Nanobody design review: a NifU family Fe-S cluster assembly protein

Target, the Spirochaetaceae SUF system NifU family protein (possibly one domain of it): MSLYKETLMKHFRDPQFKRELTNYQEMEDGVNPSCGDNITLYLNKNDNIIEEISFTGNGCAISMASADILCSIITKTTDPKAVILEFIQMITGGDITFKDDLEVLNVFKEMQNFPARRSCAILPWKTLEKVLS

Starting nanobody: QVQLQESGGGLVQAGSSLRLACAATGSTDFLDAMGWYRQAPGKQRGMVAIIYANDNTNYADSVKGRFTISRDNAKNTVYLQMNSLKPEDTATYYCHARDLLSGPSSADEYNYWGQGTQVTVSS

Backbone model:
Amino acid sequence: MSLYKETLMKHFRDPQFKRELTNYQEMEDGVNPSCGDNITLYLNKNDNIIEEISFTGNGCAISMASADILCSIITKTTDPKAVILEFIQMITGGDITFKDDLEVLNVFKEMQNFPARRSCAILPWKTLEKVLS
Amino acid sequence: QVQLQESGGGLVQAGSSLRLACAATGSTDFLDAMGWYRQAPGKQRGMVAIIYANDNTNYADSVKGRFTISRDNAKNTVYLQMNSLKPEDTATYYCHARDLLSGPSSADEYNYWGQGTQVTVSS
Repeated sequence: MSLYKETLMKHFRDPQFKRELTNYQEMEDGVNPSCGDNITLYLNKNDNIIEEISFTGNGCAISMASADILCSIITKTTDPKAVILEFIQMITGGDITFKDDLEVLNVFKEMQNFPARRSCAILPWKTLEKVLS
Repeated sequence: QVQLQESGGGLVQAGSSLRLACAATGSTDFLDAMGWYRQAPGKQRGMVAIIYANDNTNYADSVKGRFTISRDNAKNTVYLQMNSLKPEDTATYYCHARDLLSGPSSADEYNYWGQGTQVTVSS
């Protein structure tokens, strides 16, 4: 019943990807104007594949957990731009279900019920979209 | 769905110490922050100290070095150790807790407040 909240709290309390990479190729800052949450992504990529990614930042549990979860799965796809689009569509009301290595993203479906939290969940994904454009 | 009960307030002389406690009951597993706010007569409620679920803390400048917030997770209780109390610390102290689903506004659903405990510091 509260599995999504348990997952979000785990990634907020004990993030696995919250650090600055020592040898990053690219970085990008993102700020949520609604609440002032901020994030910086650090990444290494080769063509369409993100090989290594991490984040730093300050913000609510949802934006920080979203960043940690993003970092944990985005290296497992060969089409990160498509995953970003699908994630944002899911948050904004789309009927999208992630499979296999991306299945953890489904915990964010509950954010459809909390429109005020949508921008928190999307922040790291919009930041990544910026650096990949 | 969260109830907060403050204790530990009172009347003390300047320079004394007090320790406030706030026990949380109910659906406490998903609180992402707990803390203390205070309100003196004629003033707006202001932040004193916050402890986050990731153990980060934040303090108002006026209490840094004198007040310490801590948490006992086994008891779902947050403490405010108040040292070197001054007359300007006189206020009603409110426990606050925030669910991870709370919106940007502190007045929104999923923000919980205690009833307050009075701290009075005489000179």

The site combines a target helix bearing Lys5, Glu6, Leu8, Met9 and Phe12 with nearby Ala61, Ile62, Phe114 and Arg117. All three nanobody CDRs reach it. Numbering is sequential along each chain, not by an antibody scheme. Every structure and outcome here is a model's prediction, untested by experiment.

Round 1. L101Y replaces a CDR3 leucine that touches target Lys5 and Phe114 and hydrogen-bonds through its backbone to Arg117. Summary of the prediction: a neutral change, not carried forward. Tyrosine adds contact with target Glu110 and Met111 but loses the hydrogen bond, and these effects may cancel.

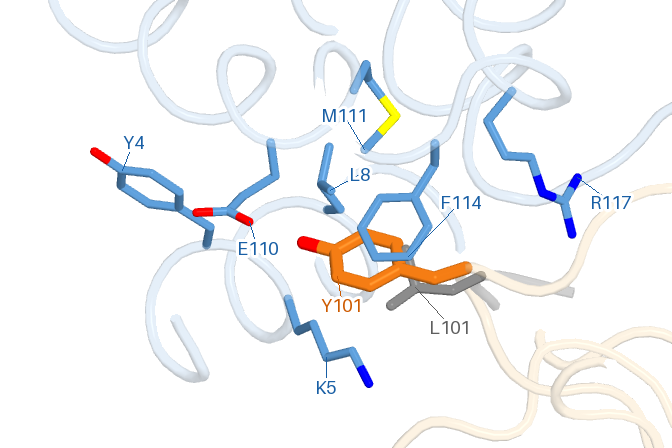
L101Y near target Lys5, Met111 and Phe114, with the old side chain gray, the new one orange and target residues blue. The close-ups each come from a single predicted structure, whose polar contacts are dashed; the discussion ignores those that don't recur across predictions.

Round 2. A53G removes a CDR2 methyl resting on target Phe12, while D99N neutralizes a CDR3 aspartate paired with target Lys5. In a word, the forecast is worse, and by far. No reliable pose emerges. Lost packing, the lost salt bridge or both could be responsible.

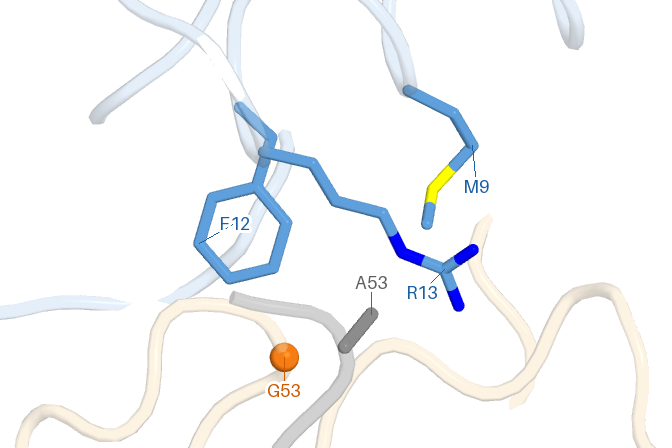
A53G with target Met9, Phe12 and Arg13.

Round 3. L100A shortens the CDR3 leucine lying against target Lys5, Leu8, Met9, Ala61 and Ile62, its backbone bonded to Arg117. Predicted binding deteriorates versus the current lead, still the starting design. The model cannot place the variant confidently; a methyl probably leaves this largely hydrophobic patch underfilled.

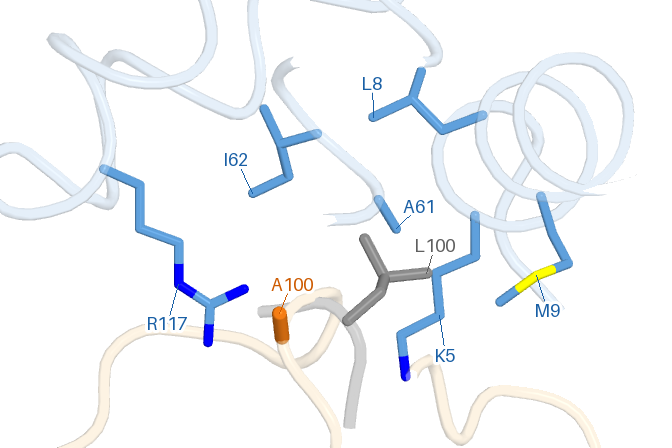
L100A with target Leu8, Met9 and Ile62.

Round 4. L100Y puts an aromatic ring in the same patch. This variant is expected to bind far more weakly than the current lead. Its pose is uncertain, and the rigid, hydroxyl-tipped ring may not fit where leucine does.

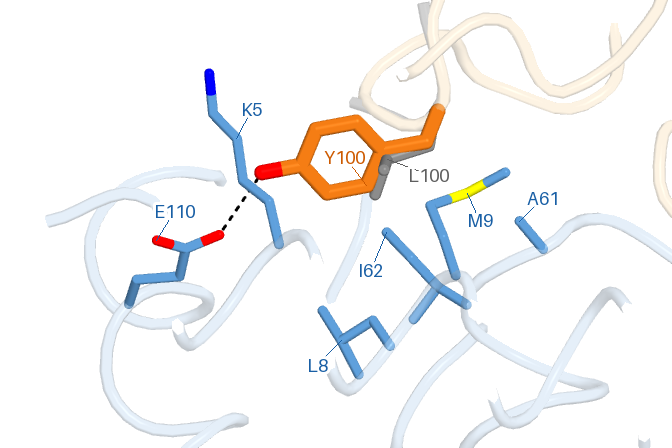
L100Y with target Leu8, Met9 and Ile62.

Round 5. S102A removes the hydroxyl from a CDR3 serine whose backbone hydrogen-bonds to target Arg117. Summary for S102A: a predicted improvement, and it becomes the current lead. The bond persists, so the contacts do not explain the gain. Alanine may favor the bound loop shape.

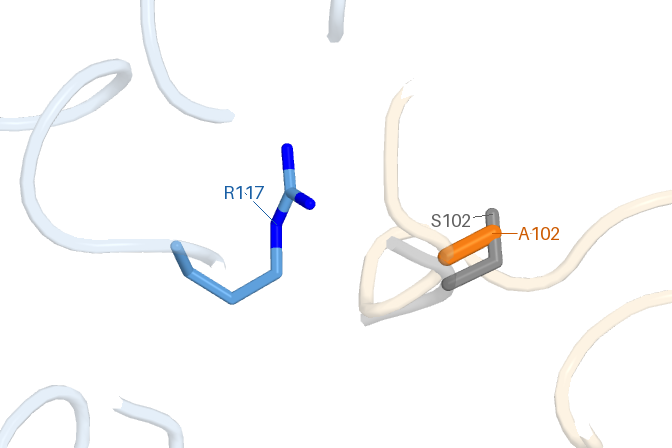
S102A beside target Arg117.

Round 6. L100I rebranches binder Leu100, which in the current lead touches target Lys5, Met9 and Ile62. The one-word prediction is worse. Isoleucine picks up target Leu8 and Ala61 but loses Ile62, while binder Leu101 reaches target Tyr4. Since size is unchanged, side-chain shape seems to matter here.

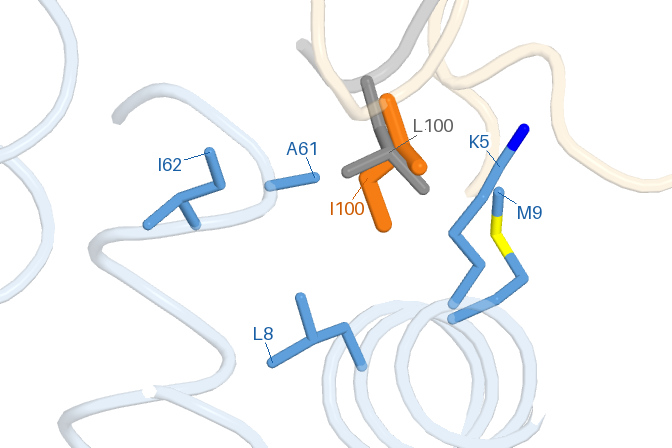
L100I with target Leu8, Met9, Ala61 and Ile62.

Round 7. L100Y returns to that leucine, joined by G103S at a CDR3 glycine that grazes target Arg117. Modelled binding falls far below the current lead's, with no dependable pose. Tyrosine alone did similar damage, so the serine's effect cannot be read.

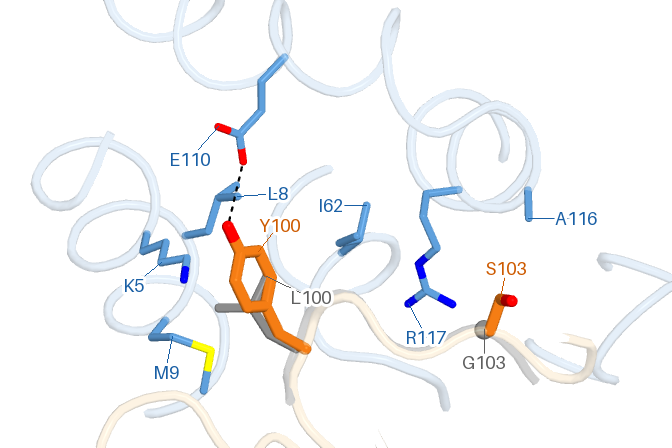
L100Y and G103S with target Met9, Ile62 and Arg117.

Round 8. F30V shrinks a CDR1 ring lying on target Lys5 and Glu6, and N56R lengthens a CDR2 asparagine that brushes target Lys18 and Asn58. The pair's computed binding is much weaker than the current lead's. Its placement is unresolved. Valine may cover too little helix, or arginine may be repelled by Lys18.

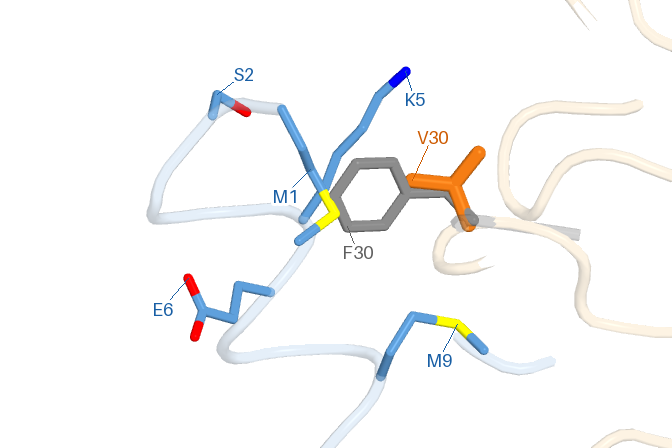
F30V with target Lys5, Glu6 and Met9.

Round 9. A53E adds charge at the alanine facing target Phe12, and G103W adds bulk at the glycine near target Arg117. Summary of the prediction: a large setback. With no trustworthy pose, crowding at either position is plausible but unproven.

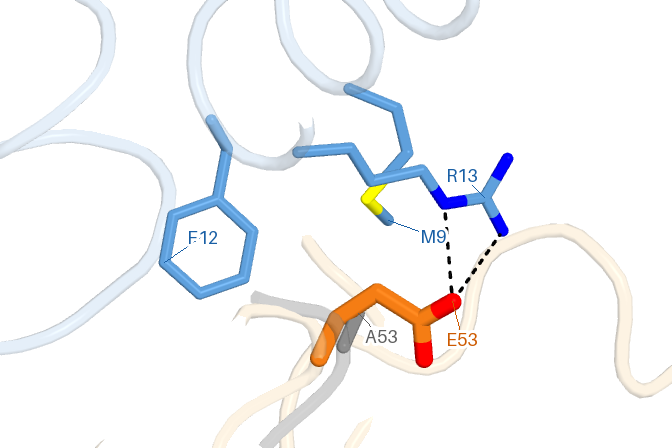
A53E with target Met9, Phe12 and Arg13.

Round 10. N54D acidifies a CDR2 asparagine touching target Phe12, and G103D does the same to the glycine skimming target Arg117. In a word, the forecast is neutral, and neither is kept. Binder Asp54 retains Phe12 and forms a salt bridge with target Lys18; binder Asp103 and Pro104 meet target Ala116 and Arg117, respectively. The cost of stripping water from the new charges may offset these contacts.

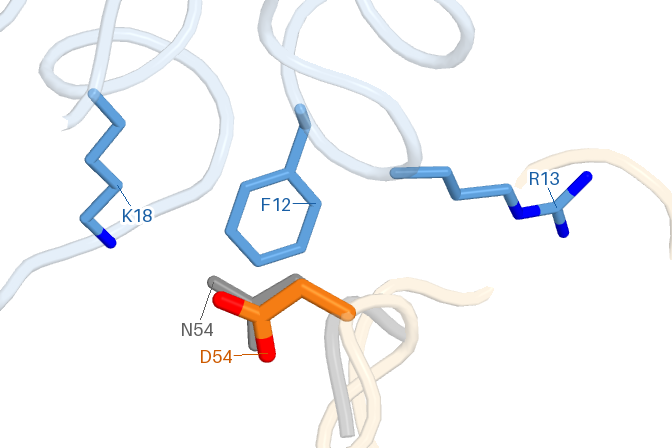
N54D with target Phe12 and Lys18.

Round 11. F30Y adds a hydroxyl to the ring on target Lys5 and Glu6, while A102P constrains the backbone that bonds to target Arg117. Predicted binding drops sharply from the current lead, and no convincing pose is found. Proline could distort CDR3, though the tyrosine cannot be cleared of blame.

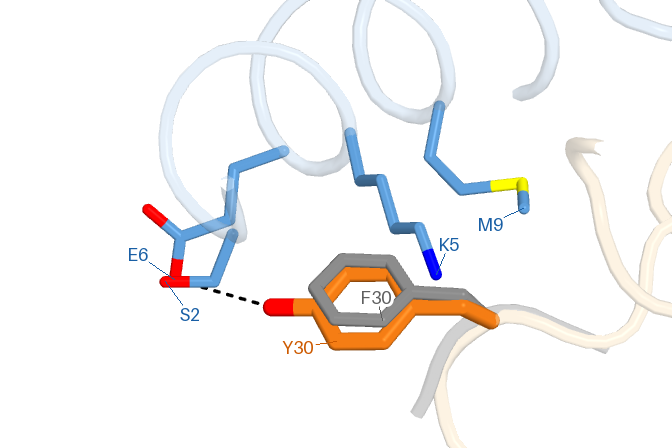
F30Y with target Lys5, Glu6 and Met9.

Round 12. P104D replaces a CDR3 proline touching target Cys35. Binding is expected to be on par with the current lead, which stays. Aspartate makes no lasting target contact, suggesting that the proline's contact contributes little.

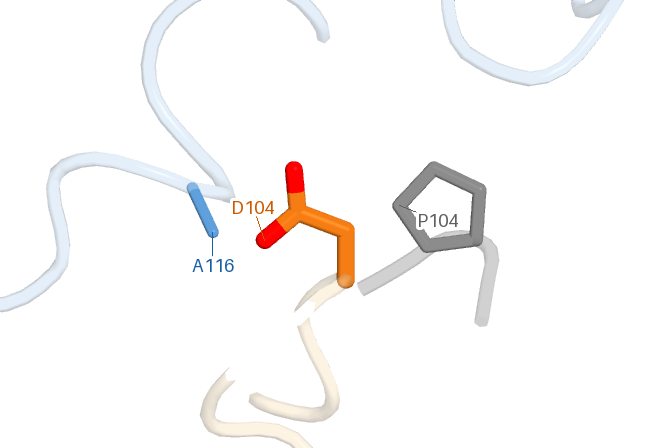
P104D near target Ala116, with the old binder laid onto the new pose.

Round 13. Y52W enlarges a CDR2 tyrosine that only just reaches target Phe12. Summary for Y52W: a large predicted improvement, making it the current lead. Tryptophan rests against target Phe12 and Cys60. Binder Asp32 also gains contact with Phe12, and the backbone of binder Asp29 hydrogen-bonds to target Arg13. The broader ring probably fills spare space and helps seat CDR1.

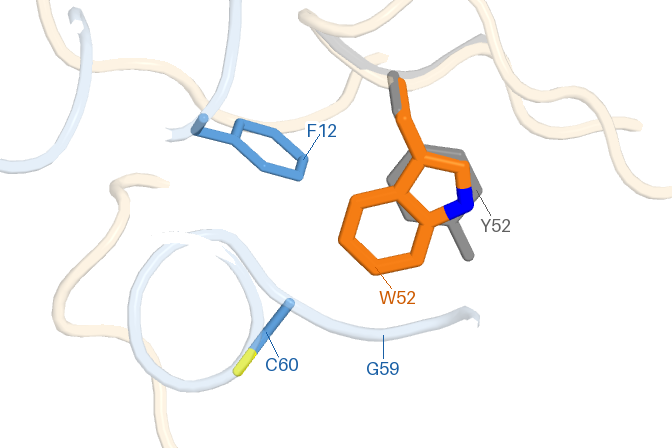
Y52W with target Phe12, Gly59 and Cys60.

Round 14. W52D swaps that ring on target Phe12 and Cys60 for a small acid, and A102E adds another acid where the backbone bonds to target Arg117. Put briefly, the prediction is much worse. The pose is indeterminate. Losing the tryptophan's packing is a likely cause, although the substitutions are not separated.

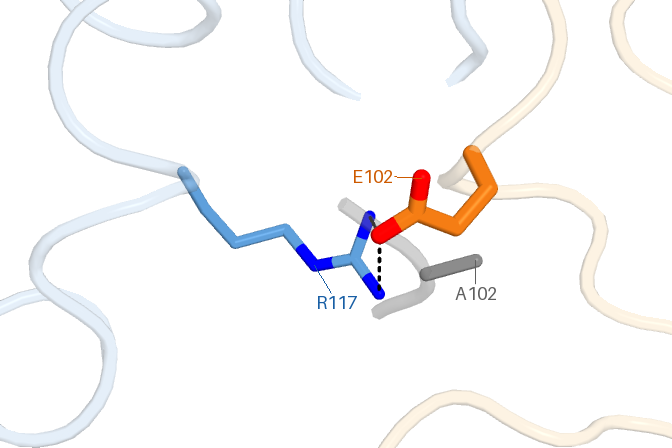
A102E beside target Arg117.

Round 15. L101W enlarges the leucine now touching target Lys5 and Phe114. Modelled binding deteriorates greatly versus the current lead. Yet tryptophan adds target Leu8, Ile62, Glu110 and Met111 and a backbone bond to Arg117, while binder Leu100 gains target Leu8 and Ala61. The bond from binder Asp29 to target Arg13 disappears. Perhaps a ring larger than tyrosine's shifts the nanobody, but the contacts alone hardly explain so large a loss.

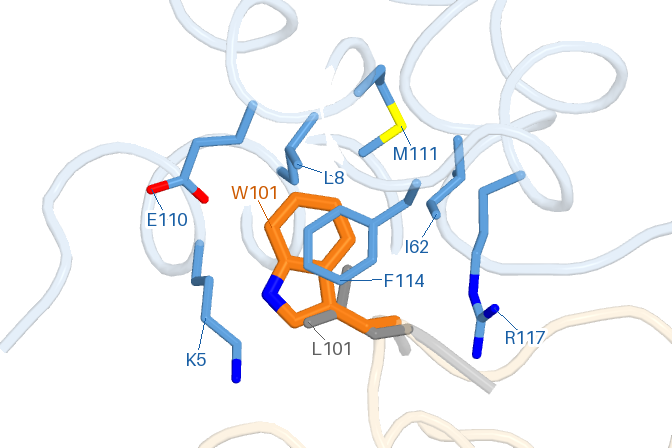
L101W with target Leu8, Ile62, Met111 and Phe114.

Round 16. A53L enlarges the alanine on target Phe12. This variant's predicted binding is far weaker than the current lead's, and it has no credible pose. Leucine probably overfills a tight space. Glycine and glutamate also fared poorly here, but only alongside other substitutions.

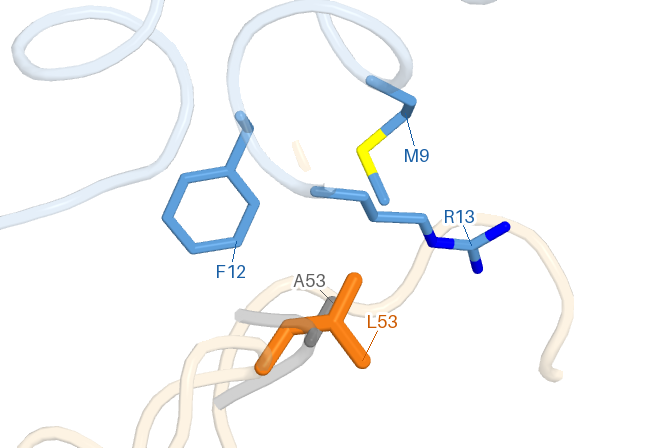
A53L with target Met9, Phe12 and Arg13.

Round 17. D32E lengthens a CDR1 aspartate that touches target Met9, Phe12 and Ala61 and hydrogen-bonds to the Ala61 backbone; L101V trims the leucine on target Lys5 and Phe114. Summary for the pair: a predicted improvement, and both are kept. Glutamate gives up Met9 and Phe12, holds Ala61 and forms a salt bridge with target Arg117. Valine preserves leucine's contacts. The new bridge is a plausible explanation, but neither substitution is tried alone.

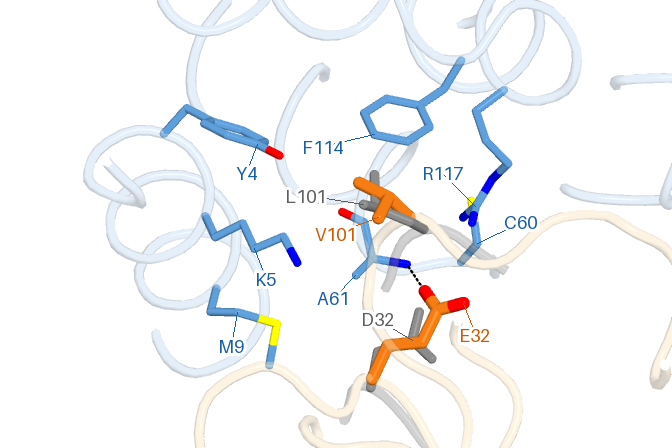
D32E and L101V with target Lys5, Ala61, Phe114 and Arg117.

The best design carries D32E, Y52W, L101V and S102A. It is predicted to bind far better than the start, with a confidently modelled interface.

Final nanobody: QVQLQESGGGLVQAGSSLRLACAATGSTDFLEAMGWYRQAPGKQRGMVAIIWANDNTNYADSVKGRFTISRDNAKNTVYLQMNSLKPEDTATYYCHARDLVAGPSSADEYNYWGQGTQVTVSS

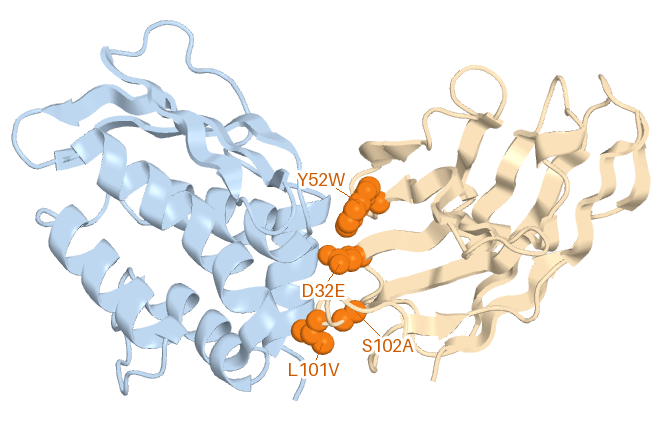
The final complex, with the target pale blue, the binder pale orange and side chains that differ from the start as orange spheres.

The predictions favor closely fitted hydrophobic side chains at two places. Binder position 100 needs leucine against target Lys5, Leu8, Met9, Ala61 and Ile62, in preference to alanine, isoleucine or tyrosine. Target Phe12 suits a broad tryptophan at binder position 52, which also reaches target Cys60, with a small alanine at 53.

Around these, the favored design pairs binder Asp99 with target Lys5 and binder Glu32 with target Arg117, and lays binder Phe30 along the target helix, though these positions are changed only in pairs. Arg117 also bonds to the binder backbone at 100 and 102, where the latter prefers alanine to serine. A modest aliphatic residue suffices at binder position 101, against target Phe114.

The predictions argue against tryptophan at binder position 101 and leucine at 53, and show no net benefit from the acids tried at 54, 103 and 104. On this target, extra contacts alone are a poor guide to predicted binding.